Target: acyl carrier protein MmyA from Actinomycetes, possibly one domain of it: MTESTVARIIAIICEHFDTGDTEVSAATDFESLEFDSLVLVELAVILTREFGVEVTDDELADGRTIGEAAAVVARKSTALAR

Starting antibody Fv, heavy chain (HC) then light chain (LC): VH: EVQLVESGGGLVQPGRSLRLSCAASGFTFSDYFMHWVRQVPGKGLEWVSGITDKGKPIGYVKSVKGRFTISRDNAKNSLYLQMNSLRAEDTALYYCVKLGSDLWDGEDGDSWGQGTLVTVSS VL: DIQMTQSPSTLSASVGDRVTITCRASQSVADLLAWYQQKPGKAPKFLIYKASTLQRGTPSRFSGSGDGTEFSLTISSLQPDDFATYYCLELWSVPQTFGQGTKVEIK

In silico complex, binder last:
């Protein structure tokens, strides 16, 4: 579900990337984590592997938040289970 | 059976420190985010802090930021709250919490400890 | 920080009544909203997550609705076990924020 997907994405981000002093929540945008386009490509690859649905860097770009990324993953996971 | 047992509360003077502990059993502690929630007797609930399964603090409520530090030791199945520079408004019952809404569809539900009382008074 | 405004603060009702408790967020929290029940001397009990999904074991007379900034908890036919204080919690931001609580009392 969206809530469990948020927590899993936070865990992934904190394990694989440097978040510095930035607090991490659904409200956190990737820009505030200083994630550039190369980091977003890497994150998209990790999320695709971990959730078994295709996640693209375009879906993580343009000021999107962790909560919005979780919604994309949850929506695609629900559609795949159909 | 999931159990969360808090300890380390007590009566302390303002400006002093306490360290709260929470011993966890009955589940794979290292798989879960953990939280501290406090409640002034007769009042509402306040989220204090949370920590990821790998030990990264999620954040703190504004009134305790810079004074309190959440930590965990997965080898000991333990959650901690270091509370420095205590103030009267920190007086509360402190709960150790595994929130059911964090990582799954709520199937296991919440697990809350009994709470440990912290009283900050001159 | 997100402010959660819960209303009413106290609600007097009789067994069998339909009761509704509301929570308003100062900004969108999407559907990351949970409801808790607390009885005196006990830890809170988790009722609803993702605004509207009942936790396993929550009686079907409980329902949740809302998305964004406005949420409600409804008890379709109040039972004696339901006299308690109810809290909403937003999980969108840090700090996570509880509502102030709604005490449901016997009339």
């Amino acid at each position: 579900m969206t809530e469990s997907t948020v927590a899993r994405i936070i865990a992934i981000i904190c394990e694989h990337f440097d978040t510095g002093d930035t607090e991490v929540s659904a409200a956190t945008d990737f820009e505030s984590l200083e994630f550039d386009s190369l980091v977003l490509v890497e994150l998209a690859v990790i999320l695709t592997r971990e959730f078994g649905v295709e996640v693209t860097d375009d879906e993580l770009a343009d000021g999107r938040t962790i909560g919005e990324a979780a919604a994309v993953v949850a929506r695609k996971s629900t559609a795949l289970a159909r | 059976e999931v159990q969360l047992v808090e300890s380390g509360g007590g009566l302390v003077q303002p400006g002093r420190s306490l360290r709260l502990s929470c011993a966890a059993s009955g589940f794979t502690f290292s798989d879960y985010f953990m939280h501290w929630v406090r409640q002034v007797p007769g009042k509402g609930l306040e989220w204090v802090s949370g920590i990821t399964d790998k030990g990264k603090p999620i954040g703190y409520v504004k009134s305790v930021k810079g004074r309190f530090t959440i930590s965990r030791d997965n080898a000991k199945n333990s959650l901690y709250l270091q509370m420095n520079s205590l103030r009267a408004e920190d007086t509360a019952l402190y709960y150790c919490v595994k929130l059911g809404s964090d990582l799954w569809d709520g199937e296991d539900g919440d697990s809350w400890g009994q709470g440990t009382l912290v009283t900050v008074s001159s | 920080d997100i402010q959660m405004t819960q209303s009413p603060s106290t609600l007097s009702a009789s067994v069998g009544d339909r009761v509704t408790i509301t929570c308003r967020a100062s900004q969108s929290v999407a559907d990351l909203l949970a409801w808790y029940q607390q009885k005196p001397g006990k830890a809170p009990k988790f009722l609803i997550y993702k605004a509207s999904t009942l936790q396993r074991g929550t009686p079907s007379r409980f329902s949740g609705s809302g998305d964004g900034t406005e949420f409600s908890l409804t008890i379709s036919s109040l039972q004696p076990d339901d006299f308690a204080t109810y809290y909403c919690l937003e999980l969108w931001s840090v700090p996570q924020t509880f509502g102030q609580g709604t005490k449901v009392e016997i009339k």

All structures here are computed, and each effect is read from a structure prediction model's score for the interface, not from a measurement. Numbering is sequential along each chain.

## Variant 1: HC S101A + HC D105E

Both mutations sit in CDR-H3. In the starting design, the first reference, S101 only grazes target S4, and D105 has no lasting target contact. A101 loses a hydroxyl, while E105 keeps the negative charge on a longer side chain.

The calculation is essentially indifferent, so the reference stays. Neither new residue holds a steady target contact. With so little touching before or after, a flat result is unsurprising.

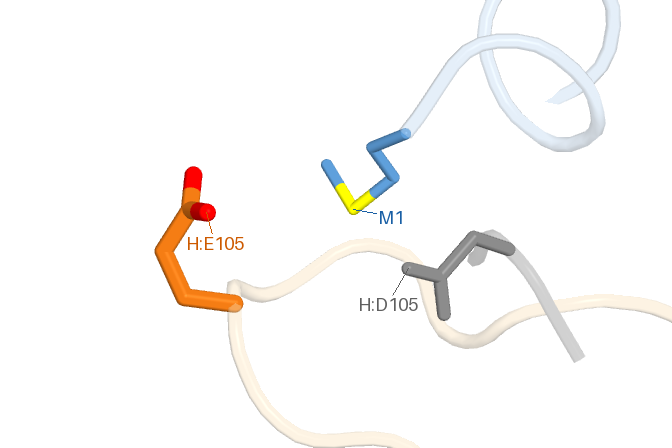
HC D105E near target M1, with the old side chain in gray, the new one in orange and the target in blue. Dashes in these pictures mark polar contacts in a single prediction; the description keeps to bonds found in a majority of the models.

## Variant 2: LC L32A + LC V94I

L32, in CDR-L1, lightly touches target V6 and A26. V94, in CDR-L3, packs against E23 and S25. One mutation trims a greasy side chain; the other slightly enlarges one.

The pair is predicted to destabilize the complex strongly, and the reference is kept. The model no longer settles on a reliable pose, so there are no new contacts to interpret. Lost nonpolar bulk at 32 is a plausible cause, but the two mutations are not separated.

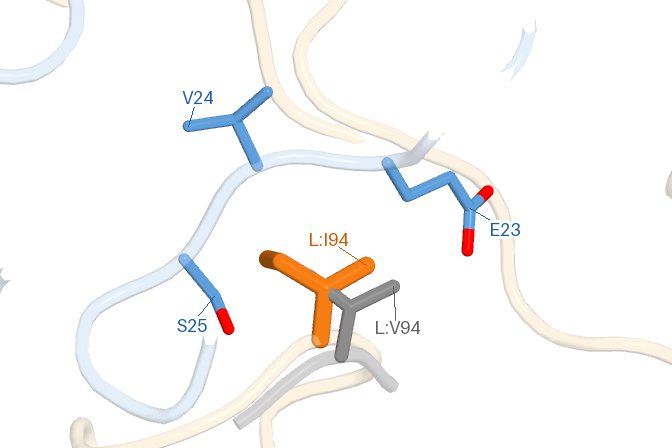
LC V94I beside target E23, V24 and S25.

## Variant 3: LC L32V + LC L91I

L32 changes again, this time to a smaller nonpolar residue. L91, in CDR-L3, has slight contact with target E3 and becomes isoleucine, similar in size but different in shape.

This is a much poorer predicted binder than the reference, which remains in place. Again the pose is unreliable. Both variants that shorten L32 fail badly in the calculation, which fits a need for leucine's full bulk, though each carries a second mutation.

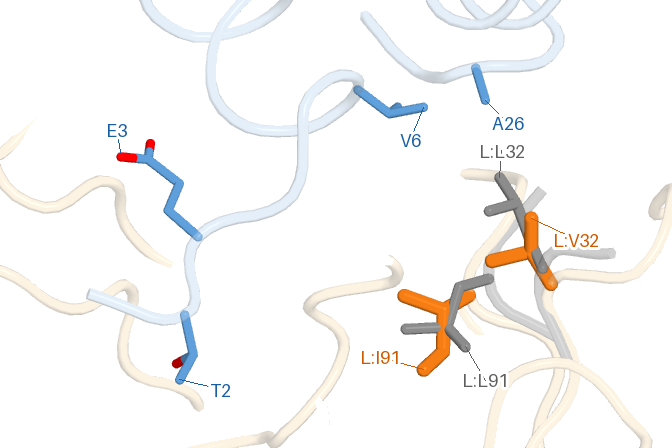
LC L32V and LC L91I near target T2, E3, V6 and A26.

## Variant 4: LC V94K

This mutation stands alone. It replaces the compact, nonpolar V94, which packs on target E23 and S25, with a long, positively charged lysine.

Predicted binding is far weaker, and the reference does not change. One might expect lysine to pair with E23, but no dependable pose emerges. The likely inference is that a small nonpolar side chain matters more here than an added charge.

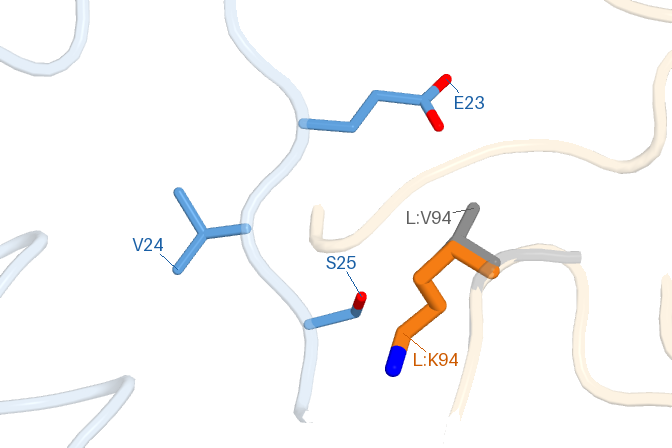
LC V94K with target E23, V24 and S25.

## Variant 5: HC D102G

D102 is in CDR-H3, at the edge of target E3 and S4. Glycine removes its side chain and its negative charge.

The mutation is favored by the calculation and becomes part of the new reference. G102 itself only brushes S4, but its neighbors gain contacts: S101 packs on S4, while L103 packs on R8 and makes a backbone hydrogen bond to it. Relief of repulsion between D102 and the acidic E3 may contribute.

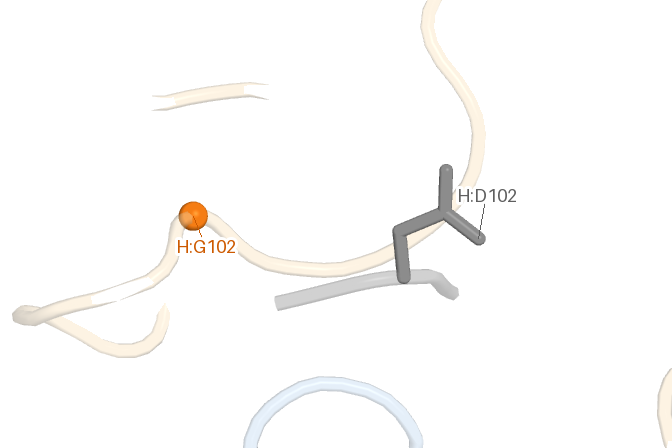
HC D102G, with no target residue close enough to be drawn.

## Variant 6: HC K56L + LC L91R

K56, in CDR-H2, packs on target C14 and uses its side chain to hydrogen-bond T19 and the backbone of G20. L91 still has only slight contact with E3. The mutations put a nonpolar residue on HC and a positive charge on LC.

Together they make a poorer predicted binder, so the D102G reference is retained. L56 still packs on C14, and R91 packs on E3 and forms a salt bridge with it, but L103 loses its backbone bond to R8. The new salt bridge evidently does not rescue the pair; which mutation does the harm is unresolved.

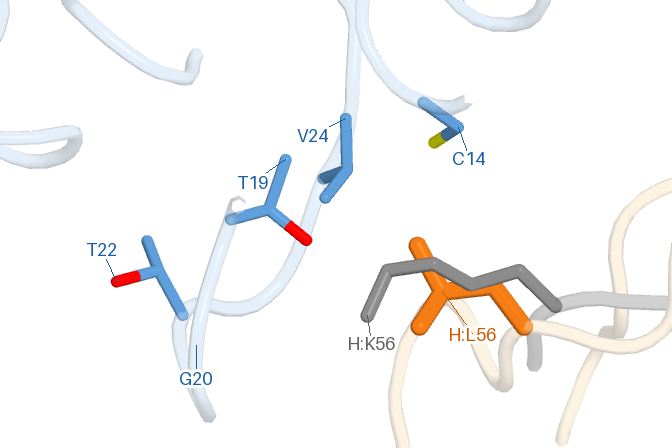
HC K56L near target C14, T19, G20, T22 and V24.

## Variant 7: HC F33R + HC S101G

F33, in CDR-H1, packs on target A7, I10 and A11, a nonpolar stretch of helix. S101 packs on S4 in the current reference. Arginine brings charge to the first site, and glycine removes the side chain at the second.

The combination is computed to be highly unfavorable, and the reference stands. No trustworthy pose remains. Placing a charge against A7, I10 and A11 is a reasonable suspect, although S101G changes at the same time.

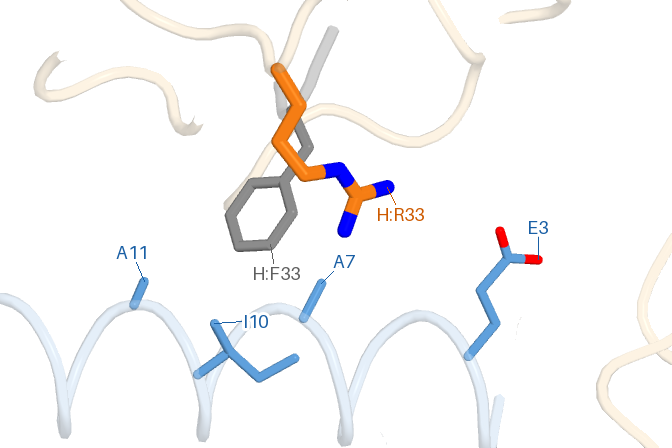
HC F33R facing target E3, A7, I10 and A11.

## Variant 8: HC D53Y + HC K56V

Both positions are in CDR-H2. D53 just reaches target A11, while K56 has the C14, T19 and G20 contacts described above. Tyrosine adds a large aromatic ring, and valine gives up lysine's charge and hydrogen bonds.

The pair is predicted to stabilize the complex, and both mutations are carried forward. Y53 packs on A11 and makes a backbone hydrogen bond to E15; V56 packs on C14 and E15. Nearby, T52 now packs on C14 and E15 and hydrogen-bonds E15. Contacts from S101 to S4 and from L103 to A7 and R8 are lost. Exchanging an acid for an aromatic residue near E15 plausibly helps, but the credit belongs to the pair.

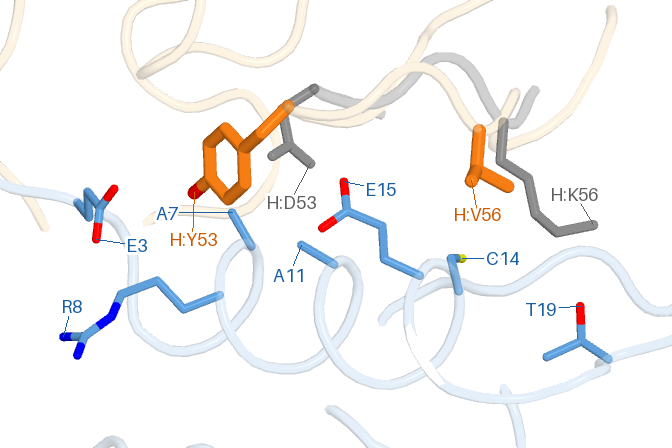
HC K56V and HC D53Y near target E3, A7, R8, A11, C14, E15 and T19.

## Variant 9: HC Y32R + LC V94P

Y32, in CDR-H1, has no steady target contact. V94 still packs on E23 and S25. The mutations introduce a positive charge on HC and a rigid, nonpolar proline on LC.

Relative to the reference, which is unchanged, predicted binding is much weaker. The pose is not credible enough to supply contacts. Proline's rigidity could disturb the LC loop, but Y32R is an equally open explanation.

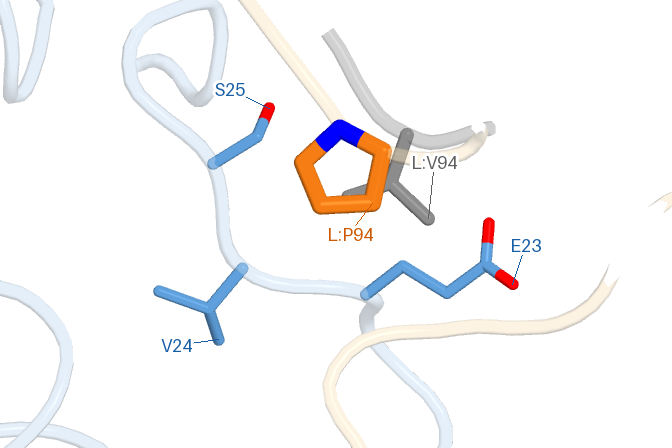
LC V94P, overlaid on the earlier design's pose, near target E23, V24 and S25.

## Variant 10: HC Y32R + HC Y53F

Y32R returns with a different partner. Y53 packs on target A11 and has a backbone hydrogen bond to E15; phenylalanine keeps the ring but drops the hydroxyl.

The calculation strongly disfavors this variant, leaving the reference as it was. Once more, the model gives no pose worth reading. Y32R is common to two severe predicted losses, so the charge it adds is suspect, even without direct target contact from Y32.

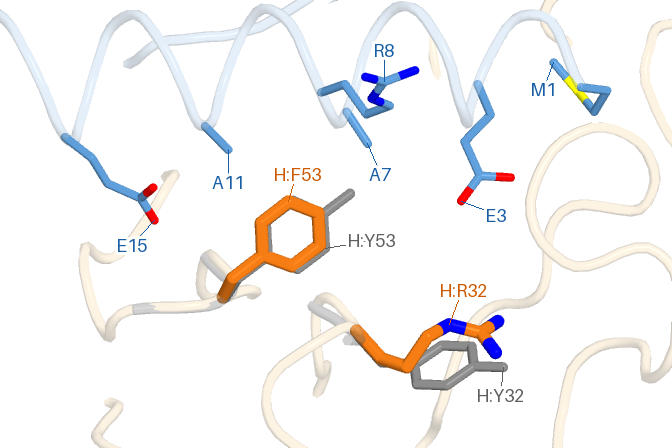
HC Y53F and HC Y32R near target M1, E3, A7, R8, A11 and E15.

## Variant 11: HC L103Q

L103, in CDR-H3, now makes only light contact with target S4 and A7. Glutamine is similar in length but polar.

The predicted effect is close to nil, and L103 stays in the reference. Q103 gains a backbone hydrogen bond to R8, while Y60, in the HC framework, loses its backbone bond to E23. These changes may roughly offset each other.

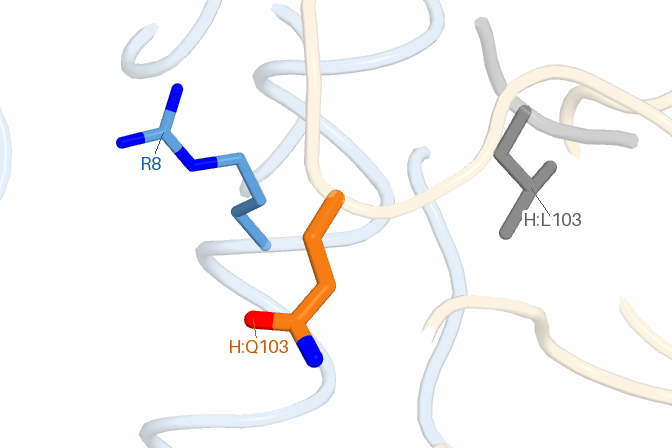
HC L103Q near target R8.

## Variant 12: HC K54V + LC S93A

K54, in CDR-H2, packs on target E15 and makes a backbone hydrogen bond to it. S93, in CDR-L3, lightly touches S25 and A27. Valine removes a positive charge; alanine removes a hydroxyl.

The complex is predicted to be strongly destabilized, so neither mutation is adopted. V54 has no steady target contact, and the E15 contacts of T52 and Y53 disappear too, whereas A93 keeps its light touch on S25 and A27. This points to K54V, consistent with lysine's charge suiting acidic E15, but the two mutations are not tested apart.

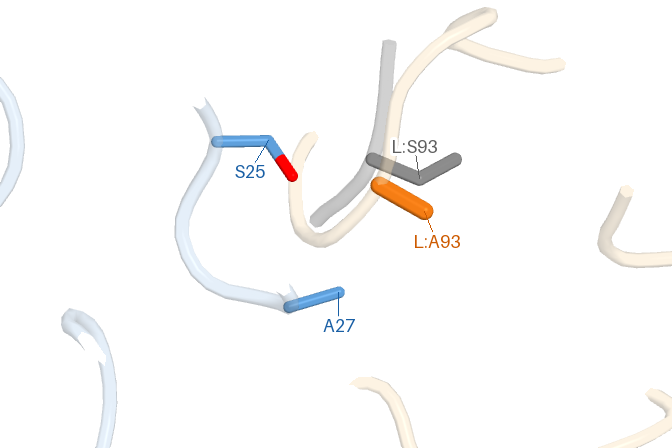
LC S93A beside target S25 and A27.

## Variant 13: HC F33R

Here F33R is tested without a partner. F33 still packs on target A7, I10 and A11.

Alone, it is a far poorer predicted binder, and F33 is retained. No reliable pose survives. This isolates the mutation: a charged arginine appears unsuited to a nonpolar surface that accepts an aromatic ring.

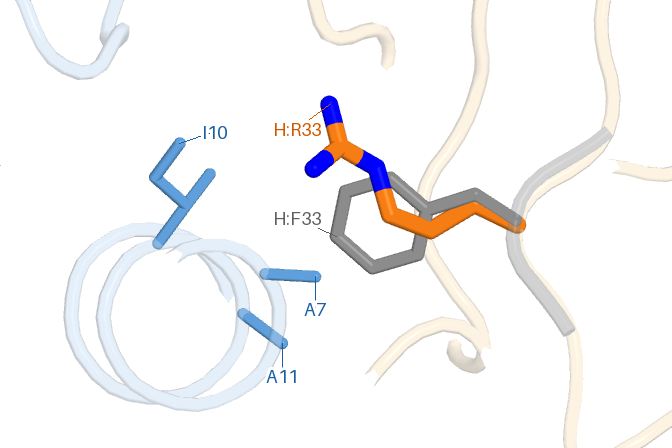
HC F33R, overlaid on the earlier design's pose, near target A7, I10 and A11.

## Variant 14: HC Y53K + HC D105K

Y53 has its A11 packing and backbone bond to E15, while D105 barely meets S4. Both become lysine, so the aromatic ring goes and positive charge arrives at two sites.

These mutations are computed to be highly unfavorable together; the reference persists. The predicted pose is again unreliable. Loss of aromatic packing on A11 could matter more than attraction to E15, but D105K may share the blame.

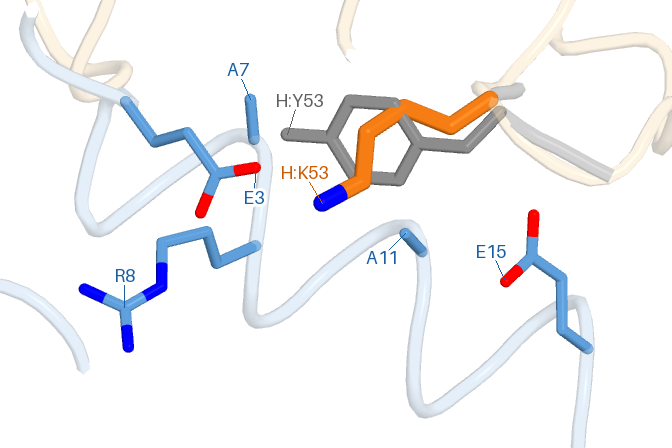
HC Y53K, overlaid on the earlier design's pose, near target E3, A7, R8, A11 and E15.

## Variant 15: HC Y53F + LC V94I

Both mutations have appeared before with other partners. Y53 contacts A11 and E15, and V94 contacts E23 and S25. Each replacement is conservative.

Predicted binding is weaker, though not drastically, and the reference is kept. F53 packs on E3 and A11 and retains the backbone bond to E15; I94 still packs on E23 and S25, and L103 gains packing on S4. The contacts do not explain the loss.

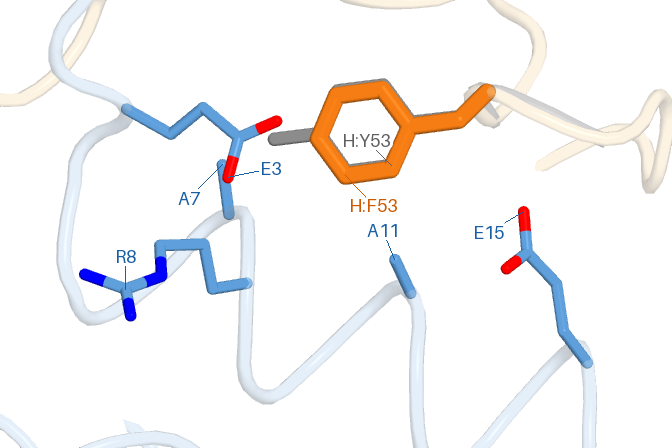
HC Y53F near target E3, A7, R8, A11 and E15.

## Variant 16: HC T52N + HC L103I

T52 packs on target C14 and E15 and hydrogen-bonds E15. L103 only skims S4 and A7. Asparagine is larger and more polar than threonine; isoleucine remains nonpolar.

The result is a much poorer predicted binder, and the reference is untouched. No firm pose is available. Asparagine may pack less well on C14, but L103I prevents a clean assignment.

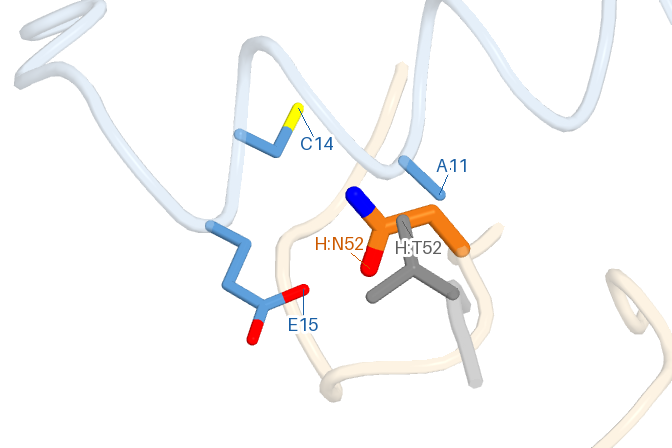
HC T52N near target A11, C14 and E15.

## Variant 17: HC G100S + HC D108L

Both positions are in CDR-H3, and neither has a steady target contact. Serine adds a small polar side chain, while leucine replaces a negative charge with nonpolar bulk.

The calculation favors the pair, and both mutations enter the reference. S100 and L108 still make no steady target contact, though Y53 now also packs on E3. Removing an acid from a loop near E3 may help, but the contacts explain little of the gain.

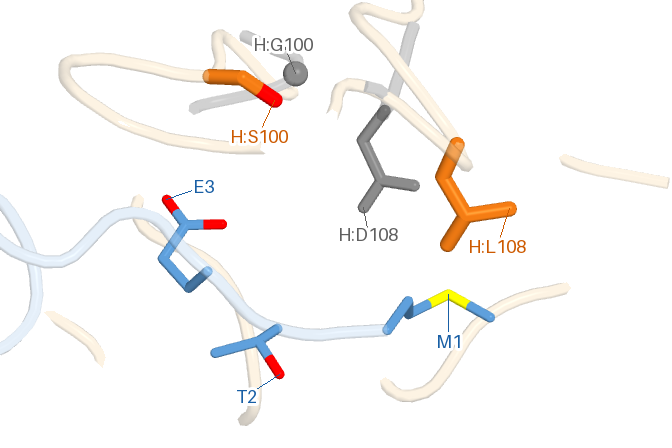
HC D108L and HC G100S near target M1, T2 and E3.

## The final design

The last reference is the best design overall, and a far better predicted binder than the start. It carries HC D53Y, K56V, G100S, D102G and D108L: VH: EVQLVESGGGLVQPGRSLRLSCAASGFTFSDYFMHWVRQVPGKGLEWVSGITYKGVPIGYVKSVKGRFTISRDNAKNSLYLQMNSLRAEDTALYYCVKLSSGLWDGELGDSWGQGTLVTVSS VL: DIQMTQSPSTLSASVGDRVTITCRASQSVADLLAWYQQKPGKAPKFLIYKASTLQRGTPSRFSGSGDGTEFSLTISSLQPDDFATYYCLELWSVPQTFGQGTKVEIK

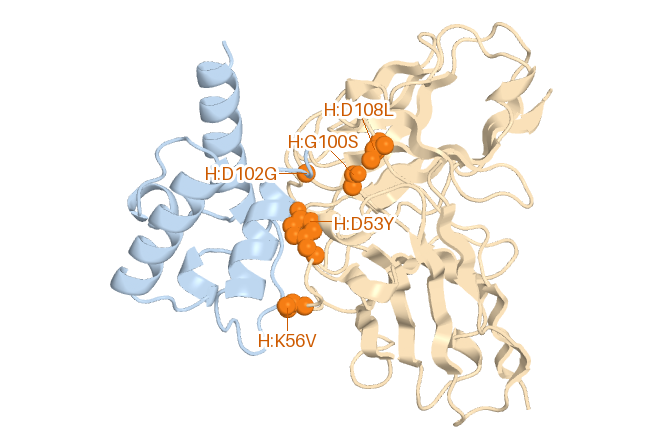
The whole final complex, with the target in pale blue, the binder in pale orange and the changed side chains as orange spheres.

## What this target wants from a binder

The predictions favor an aromatic residue at HC 33 against the nonpolar helix surface of A7, I10 and A11; arginine there is clearly disfavored. Beside it, CDR-H2 covers A11, C14 and E15. Tyrosine at 53, valine at 56, threonine at 52 and lysine at 54 work together in the final model, though no variant isolates any of them.

On LC, W92 packs on A26, A27 and G67 and makes backbone hydrogen bonds to S25, A26 and A27. Next to it, position 94 favors compact valine: lysine alone is strongly disfavored, while isoleucine and proline were tried only in losing pairs. Leucine at LC 32 also looks worth keeping, with the same caution. HC K65 and Y60 anchor E23 through a salt bridge and a backbone bond.

In CDR-H3, the predictions favor removing the acid at 102, near E3; the gain from G100S + D108L remains shared. Avoid charge at HC 33 and LC 94, be wary of arginine at HC 32, and do not assume that a new salt bridge, such as LC R91 with E3, will improve predicted binding.